# Designing a minibinder against a cupin strand edge

The target, a cupin from Actinomycetes, posed a mixed chemical problem. Its site offered a β-strand with backbone groups available for hydrogen bonding, flanked by aromatic and aliphatic side chains and bordered by mostly acidic residues. A binder had to pair with that strand and cover the greasy surface without stranding charges away from water.

Target sequence: MLAACPDTEGRGDDWRWSIRRVGNEPWQVHVEADPQHVVADHSVVREPGERDLLREPGEELVVVAVKGQHLVQDASGPWHRWLEPGDVFVVEGEESEHLVLTASGSGEASVIRLRPTGRDPLRWVP

Starting minibinder, 71 residues: EKVIYEKDTEDYYILFYEEDGNYKLIIEGPPDNAGVEREAREVLSKYLSPEKAEEVMRKAKRFYLFRRLSQ

Structure prediction before any mutation:
């Protein structure tokens, strides 16, 4: 068996996140960042119900549905998206945002936050 | 809030709207998609000066949804 590759990933010059699943194991979430250029935070949400997610200006906010279905919605705006296990949702932009993450039952989500240490914004690499 | 333009496709989403006297833009699509960016700029140019359109583009909320492909 060849080494497993990530099922989904996002990459920049100084940061990378990925998810993968090997066999019947739970989805694995991995985050790497060069701390001189990017501050990375990874937290896990397991409680059912609603949780506020406040995204800071310039921050890349990544939500991974690890188990169960989740709803991500704009707290004061016009949109929402449903996430199935293995889906990844990313939000970025110069202005802050208030999102609401809701687990539709027992579940698990990973929340990753990436912030540049300097003034240059985060950049994606193909 | 007042929706000015909305395009919802299976590949991307663009929403241009006015909230509290301010023009706002939401773009959903793959990262670094020049085509989606170009379409959004074309829409804004119908309503805004070049300077204002670039401000709205710069401040746009951008999100990307990666759907797991099942086996």
């Amino acid at each position: 068996m060849l080494a497993a590759c990530p099922d989904t990933e996002g990459r920049g010059d100084d940061w990378r996140w990925s998810i993968r699943r090997v066999g019947n194991e739970p989805w694995q979430v991995h985050v790497e960042a060069d701390p001189q250029h990017v501050v990375a935070d990874h937290s896990v949400v397991r409680e059912p119900g609603e949780r506020d997610l406040l995204r800071e200006p310039g921050e890349e906010l990544v939500v991974v549905a690890v188990k169960g279905q989740h709803l991500v919605q704009d707290a004061s705006g016009p949109w929402h998206r449903w996430l199935e296990p293995g889906d990844v949702f990313v939000v970025e932009g110069e202005e802050s945002e208030h999102l609401v993450l809701t687990a539709s039952g027992s579940g698990e989500a990973s929340v990753i936050r990436l912030r540049p240490t300097g003034r240059d914004p985060l950049r994606w690499v193909p | 809030e007042k929706v000015i333009y909305e395009k919802d496709t299976e590949d991307y989403y663009i929403l241009f709207y006015e909230e509290d006297g301010n023009y706002k833009l939401i773009i959903e699509g793959p990262p670094d998609n020049a085509g989606v960016e170009r379409e959004a700029r074309e829409v804004l140019s119908k309503y805004l000066s070049p300077e204002k359109a670039e401000e709205v583009m710069r401040k746009a909320k951008r999100f990307y949804l990666f759907r797991r492909l099942s086996q």

All structures and outcomes here were computed, and none was tested experimentally.

At the start, the binder's fourth strand ran along the target strand, with binder Arg62, Tyr64 and Phe66 making backbone hydrogen bonds to target Glu92, Val90 and Val88, respectively. Each design introduced swaps into the parent, meaning the best binder so far.

Design 1. With Phe63→Leu and Arg68→Gly, predicted binding was improved. On the fourth strand, Leu63 covered target Trp79, Phe89 and Val91, as the ring had. In the following loop, Gly68 gave up contact with target Trp27 but made a backbone hydrogen bond to target Gly86, and the swap removed a positive charge near target Arg21. Relief of that repulsion may have helped, though neither swap was tested alone. Both were carried forward.

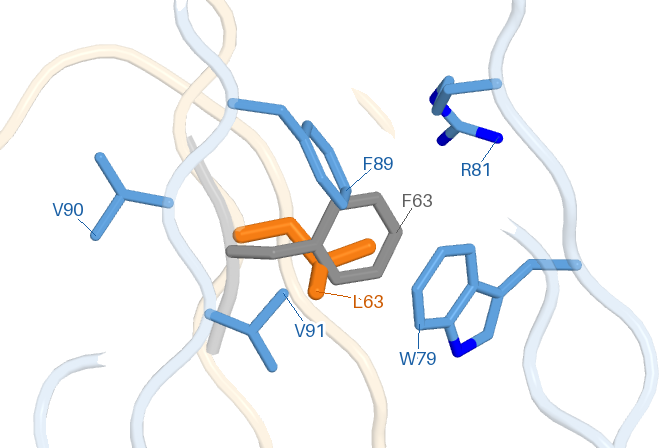
Phe63→Leu is shown near target Trp79, Phe89 and Val91, with the old side chain gray, the new one orange and target residues blue. Only one of the repeated predictions is pictured each time, with dashes for its possible hydrogen bonds; a bond that most other predictions lack is treated as absent in the text.

Design 2. Ala60→Asn, Lys61→His and Leu63→Phe brought a large predicted loss. On the fourth strand, Lys61 had formed salt bridges with target Asp74 and Glu97, which the mostly neutral histidine replaced with a hydrogen bond to the latter. Binder positions 60 and 63 kept their neighbours, so lost charge pairing was one possible cause. The parent stood.

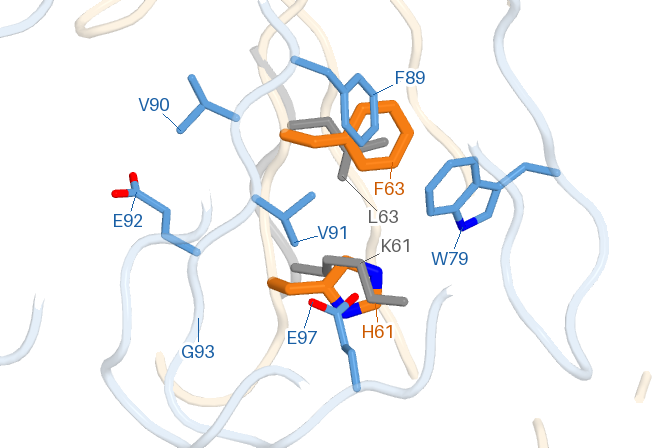
Lys61→His and Leu63→Phe are shown with target Trp79, Phe89, Val91 and Glu97.

Design 3. The binder carrying Glu19→Arg and Ile26→Val outperformed the parent in silico. On the second strand, Glu19 had only grazed target Ser76, whereas arginine lay against it and hydrogen-bonded to its backbone. On the third strand, the shorter Val26 kept target Trp79 but released target Pro78. The new hydrogen bond may have contributed, and both swaps entered the parent.

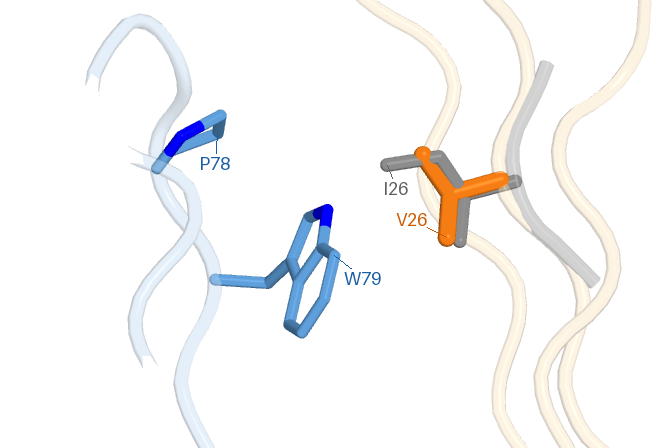
Ile26→Val is shown beside target Pro78 and Trp79.

Design 4. Phe66→Trp and Leu69→Glu left predicted binding essentially unchanged. Trp66 retained the phenyl ring's contacts with target Thr8, Trp17, Val88 and Trp124 and added target Val90. Loop residue Glu69 formed a salt bridge with target Arg21. The site apparently had room for a larger aromatic, but the extra contacts brought no net benefit, and neither swap was kept.

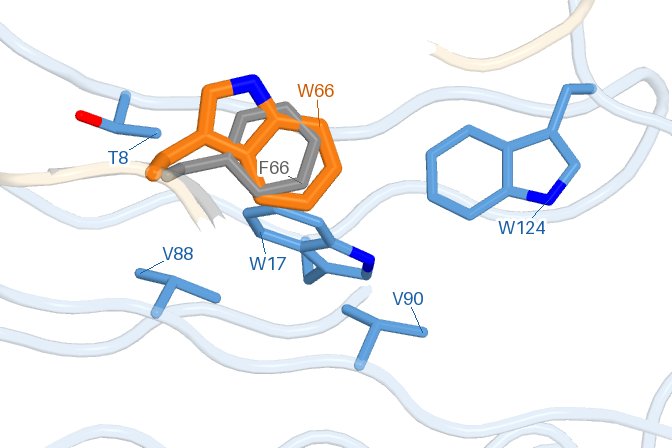
Phe66→Trp is shown among target Trp17, Val88, Val90 and Trp124.

Design 5. Predicted binding was much weaker after Ala60→Glu and Phe66→Leu. Leu66 kept its backbone hydrogen bond, but its side chain no longer reached target Val88 or Trp124. Loop residue Glu60 sat loosely near target Glu92 and Glu94. Poorer hydrophobic coverage, an acid among acids, or both could explain the result, and the swaps were dropped.

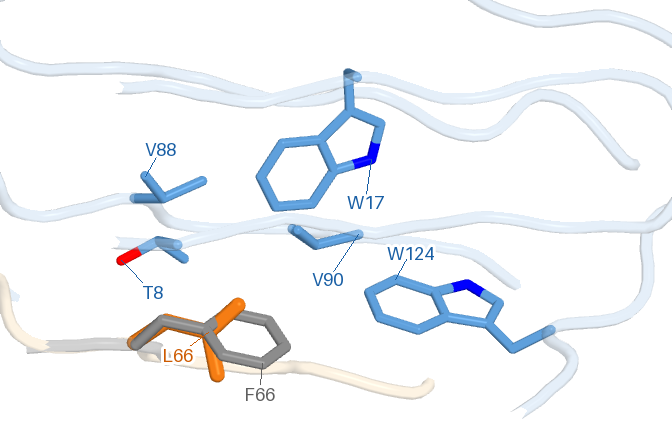
Phe66→Leu is shown with target Thr8, Trp17, Val88 and Trp124.

Design 6. Combining Leu15→Glu, Pro31→Ala and Phe66→Tyr sharply reduced predicted binding. Second-strand Glu15 still met target Pro78, but target Trp124 lost its contact with binder residue 66 and nearly all contact with binder loop residue 31. Uncovering that tryptophan was plausibly costly, and tyrosine's hydroxyl may have suited the greasy patch poorly. The parent was retained.

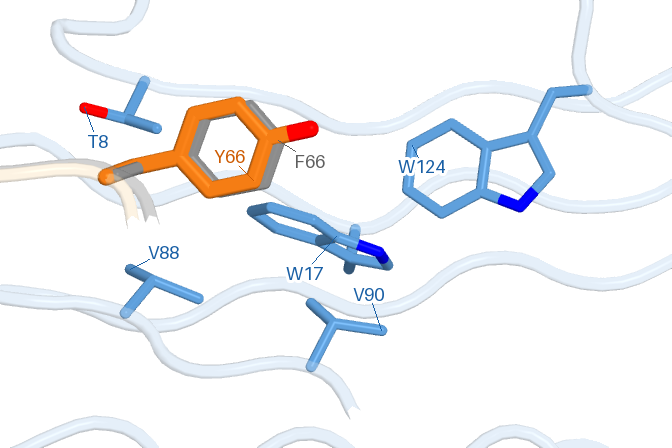
Phe66→Tyr is shown among target Trp17, Val88 and Trp124.

Design 7. With Leu15→Asp and Phe66→Thr, the binder underperformed badly in silico. Thr66 preserved the backbone pairing, yet its small side chain met only target Thr8, while Asp15 drew away from target Pro78. Both swaps removed nonpolar surface, suggesting that strand pairing needed support from side-chain burial. Neither was adopted.

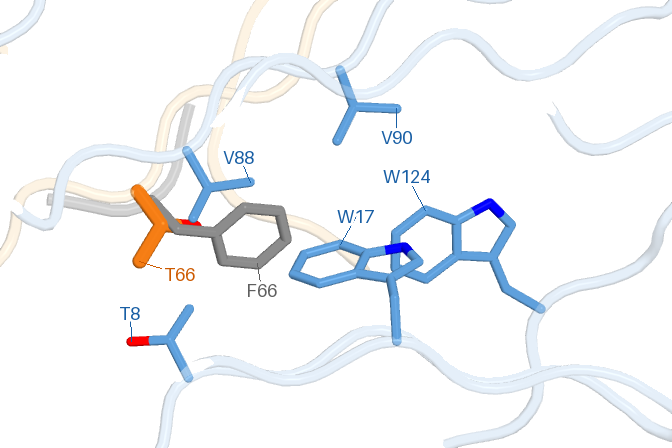
Phe66→Thr is shown with target Thr8, Trp17 and Val88.

Design 8. Arg19→Val and Leu63→Arg made little difference to predicted binding. Val19 let go of target Ser76, and binder Val26 and Pro31 lost their tryptophan contacts. Arg63, however, still covered target Trp79, Phe89 and Val91 while forming salt bridges to target Asp74 and Glu97. Arginine's hydrocarbon stem and charged tip can serve both roles. Gains and losses may have cancelled, and the parent stayed.

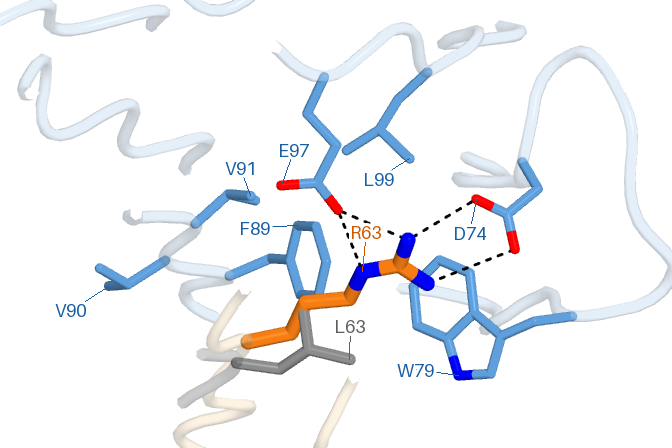
Leu63→Arg is shown with target Asp74, Trp79, Phe89 and Glu97.

Design 9. A large predicted loss followed Tyr13→Gln, Lys59→Asn and Arg67→Leu. Loop residue Arg67 had hydrogen-bonded to the backbone of target Trp82 and paired with target Asp87, and leucine's side chain could do neither. On the second helix, binder positions 58 and 59 lost salt bridges to target Glu94 and Glu95. A new hydrogen bond from Gln13 to target Arg81 apparently could not compensate, and the set was discarded.

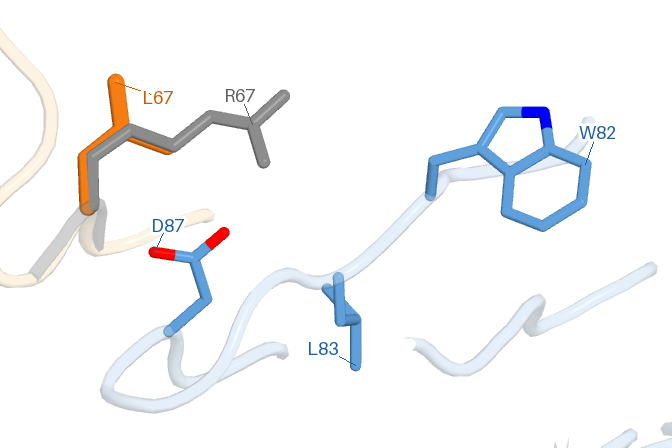
Arg67→Leu is shown beside target Trp82, Leu83 and Asp87.

Design 10. Glu1→Leu with Arg58→Leu roughly matched the parent in silico. At the binder's amino terminus, leucine added target Gly77 to the existing contact with target Pro78. Helix residue Leu58 forfeited the salt bridge to target Glu94, so that bridge was probably either minor or offset. The parent did not change.

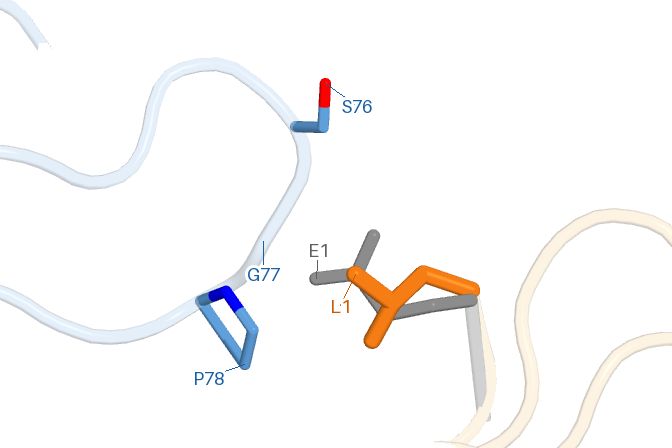
Glu1→Leu is shown near target Ser76, Gly77 and Pro78.

Design 11. After Tyr64→Phe and Phe66→Leu, the design was predicted to bind far more weakly. Phe64 kept its ring contacts but lacked the hydroxyl that had bonded to target Glu92. Leu66 again lost side-chain contact with target Val88 and Trp124. The echo of design 5 pointed toward position 66, although the missing hydroxyl may have added to the cost. Both swaps were set aside.

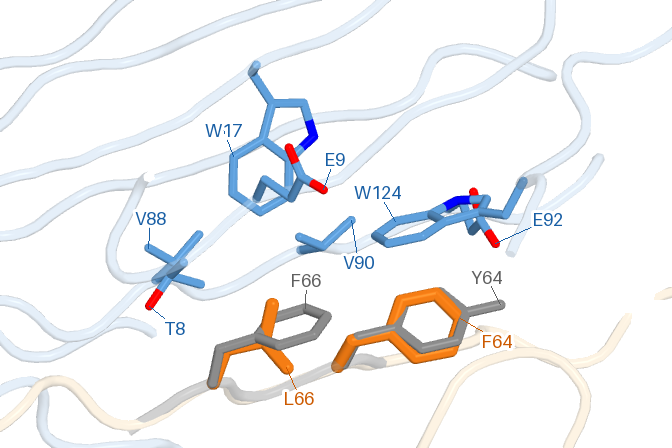
Tyr64→Phe and Phe66→Leu are shown with target Val88, Val90, Glu92 and Trp124.

Design 12. Glu28→Asp and Phe66→Gln greatly weakened predicted binding. On the third strand, the shorter Asp28 lost the salt bridge to target Arg81. The polar Gln66 side chain touched only target Thr8, and binder Tyr64 lost its hydrogen bond to target Glu92. Exposure of the hydrophobic patch was again a likely contributor, and the parent remained.

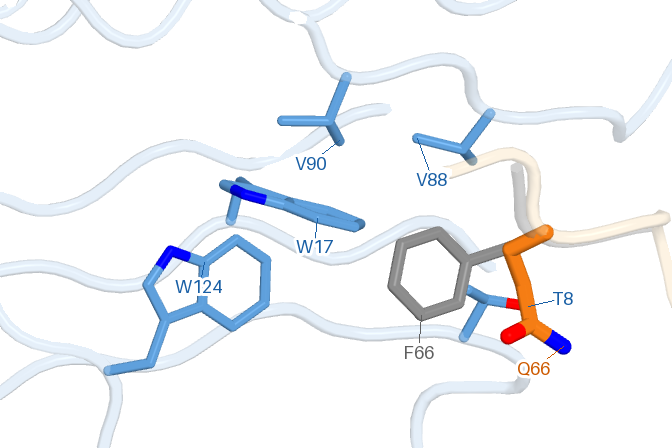
Phe66→Gln is shown among target Thr8, Trp17, Val88 and Trp124.

Design 13. Predicted binding held about steady with Glu1→Lys and Leu15→Ala. The small Ala15 largely withdrew from target Pro78, while Lys1 lay against target Gly77 and Pro78, and binder Tyr17 gained contact with that glycine. This rim of the interface seemed forgiving, even of a charge reversal. The swaps were not carried forward.

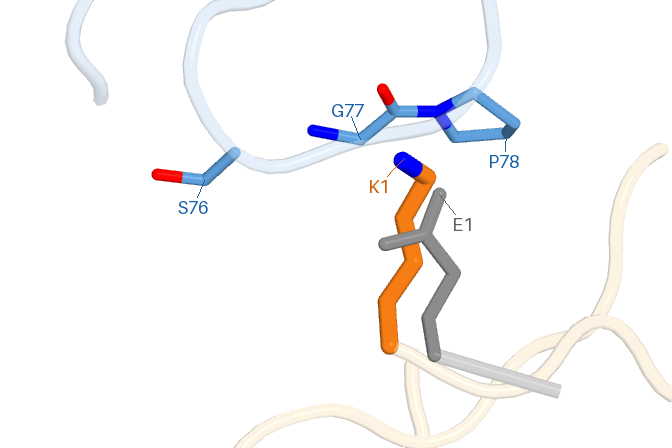
Glu1→Lys is shown beside target Ser76, Gly77 and Pro78.

Design 14. Arg58→Ile and Tyr64→Pro produced a steep predicted loss. Pro64 retained contact and a backbone hydrogen bond with target Val90 but lost target Glu92 and Trp124. Proline also lacks an amide hydrogen and generally fits strands poorly. Ile58 left target Glu94, but a similar loss had been tolerated in design 10, making proline the likelier culprit. Neither swap was kept.

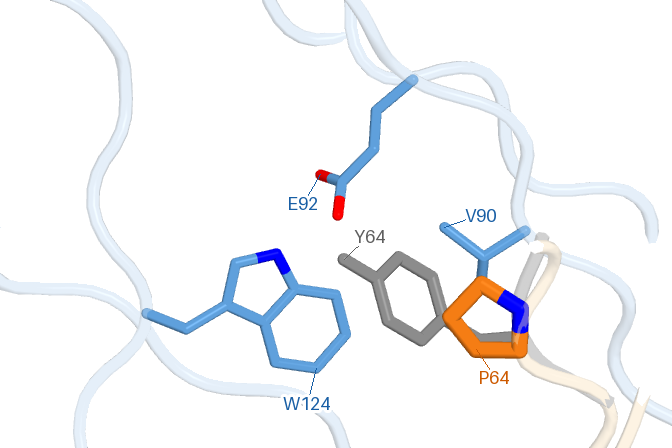
Tyr64→Pro is shown with target Val90, Glu92 and Trp124.

Design 15. With Leu15→Ile, Ala60→Ile and Lys61→Val, the design was predicted to bind more tightly. The contacts did not explain why: Ile15 still met target Pro78, Val61 still met target Glu97, Ile60 only brushed the target, and binder Arg58 lost its salt bridge. Since β-branched residues favor extended backbones, they may have steadied the binder's strands. This design became the parent.

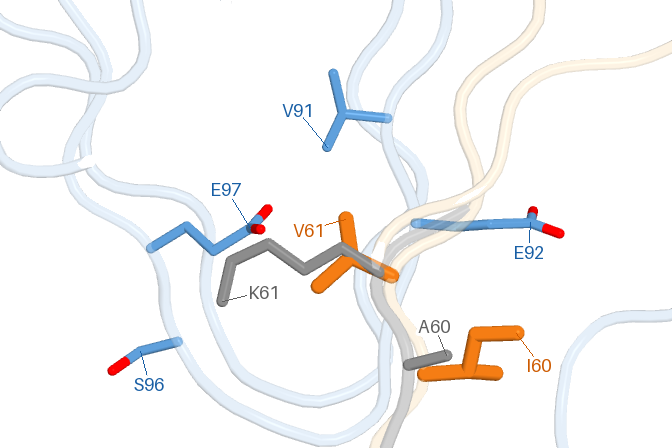
Lys61→Val and Ala60→Ile are shown near target Val91, Glu92 and Glu97.

Design 16. Val26→Phe and Leu69→Ala underperformed by a wide margin in silico. Val26 had rested against target Trp79, whereas the bulkier ring met target Arg81 and Phe89 instead. Ala69 lost only a glancing contact with target Asp7, so the likelier problem was a ring too large for the original fit. The parent was kept.

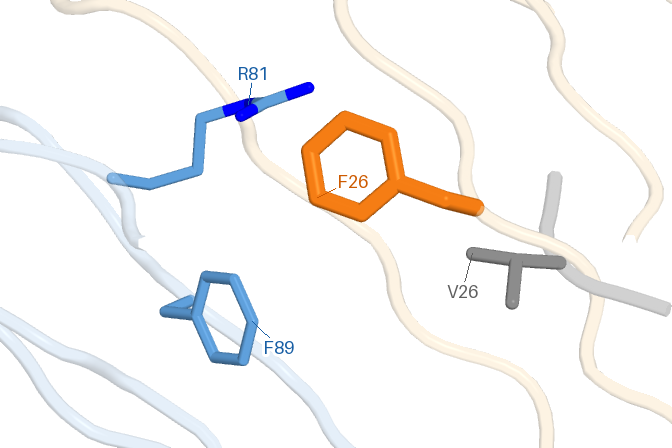
Phe26 from Val26→Phe is shown with target Arg81 and Phe89, with the old binder overlaid on the new pose.

Design 17. Predicted binding fell markedly with Asn33→Asp, Leu63→Arg and Gly68→Arg. Loop residue 33 stayed off the interface, and Arg68 reached target Pro6, Trp27 and Gly86. Arg63 kept its hydrophobic neighbours but now lay near the like-charged target Arg81, without the salt bridges seen in design 8. An unpaired charge could explain the contrast, though the accompanying swaps also differed. None was retained.

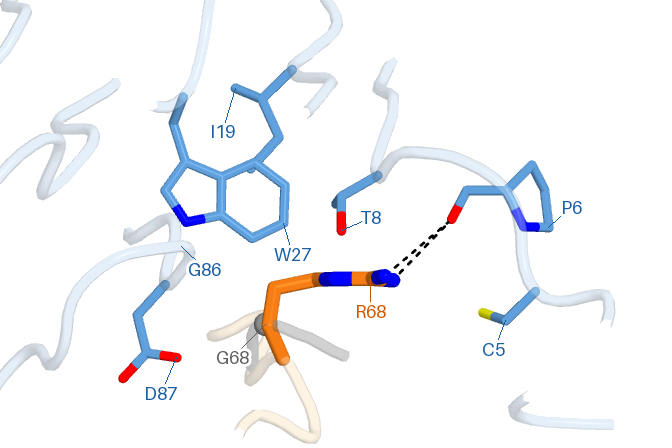
Gly68→Arg is shown with target Pro6, Trp27, Gly86 and Asp87.

Design 18. Glu28→Asp, Ile60→Ser and Phe66→Tyr gave much weaker predicted binding. This time Asp28 preserved the salt bridge to target Arg81, and Ser60 remained peripheral. Tyr66 lost target Trp124, as in design 6, again casting suspicion on its hydroxyl, although removing the branched Ile60 may also have mattered. The parent stood.

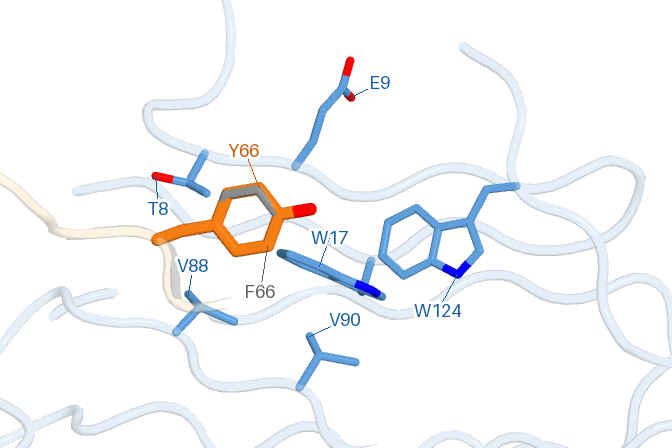
Phe66→Tyr is shown with target Thr8, Trp17, Val88 and Trp124.

Design 15 was the best overall and far outperformed the starting binder in silico, with a confidently predicted interface. It carried Leu15→Ile, Glu19→Arg, Ile26→Val, Ala60→Ile, Lys61→Val, Phe63→Leu and Arg68→Gly.

Final sequence: EKVIYEKDTEDYYIIFYERDGNYKLVIEGPPDNAGVEREAREVLSKYLSPEKAEEVMRKIVRLYLFRGLSQ

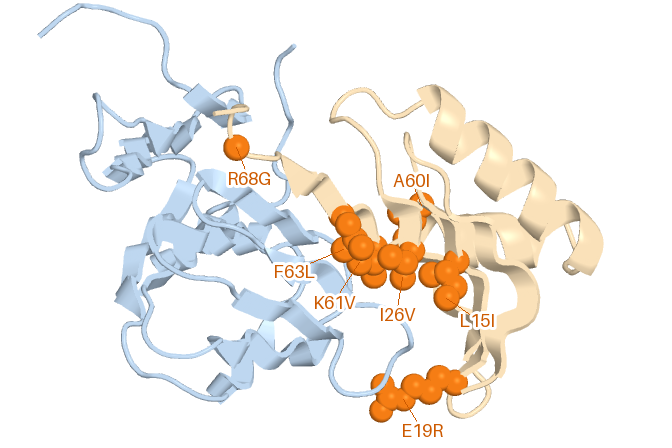
The final complex is shown with the target pale blue, the binder pale orange and side chains that differ from the start as orange spheres.

Because swaps always came in groups, preferences at single positions remained inferences. The predictions favored a binder strand paired through positions 62, 64 and 66, with hydrophobic cover on both faces. On one face they favored Tyr64 and either phenylalanine or tryptophan at 66, both positions reaching target Trp124. On the other they favored Leu63 over target Trp79, Phe89 and Val91, with a compact aliphatic residue at binder position 26.

Around that core, the favored binder paired Arg67 with target Asp87, Glu28 with target Arg81 and Lys59 with target Glu95, and it had glycine at 68 and β-branched residues at 15, 60 and 61. Binder positions 1 and 58 appeared more tolerant. The predictions argued against leucine, threonine, glutamine or tyrosine at 66, proline in the pairing strand, a bulky ring at 26, arginine at 63 without acidic partners, and stripping several surrounding salt bridges at once.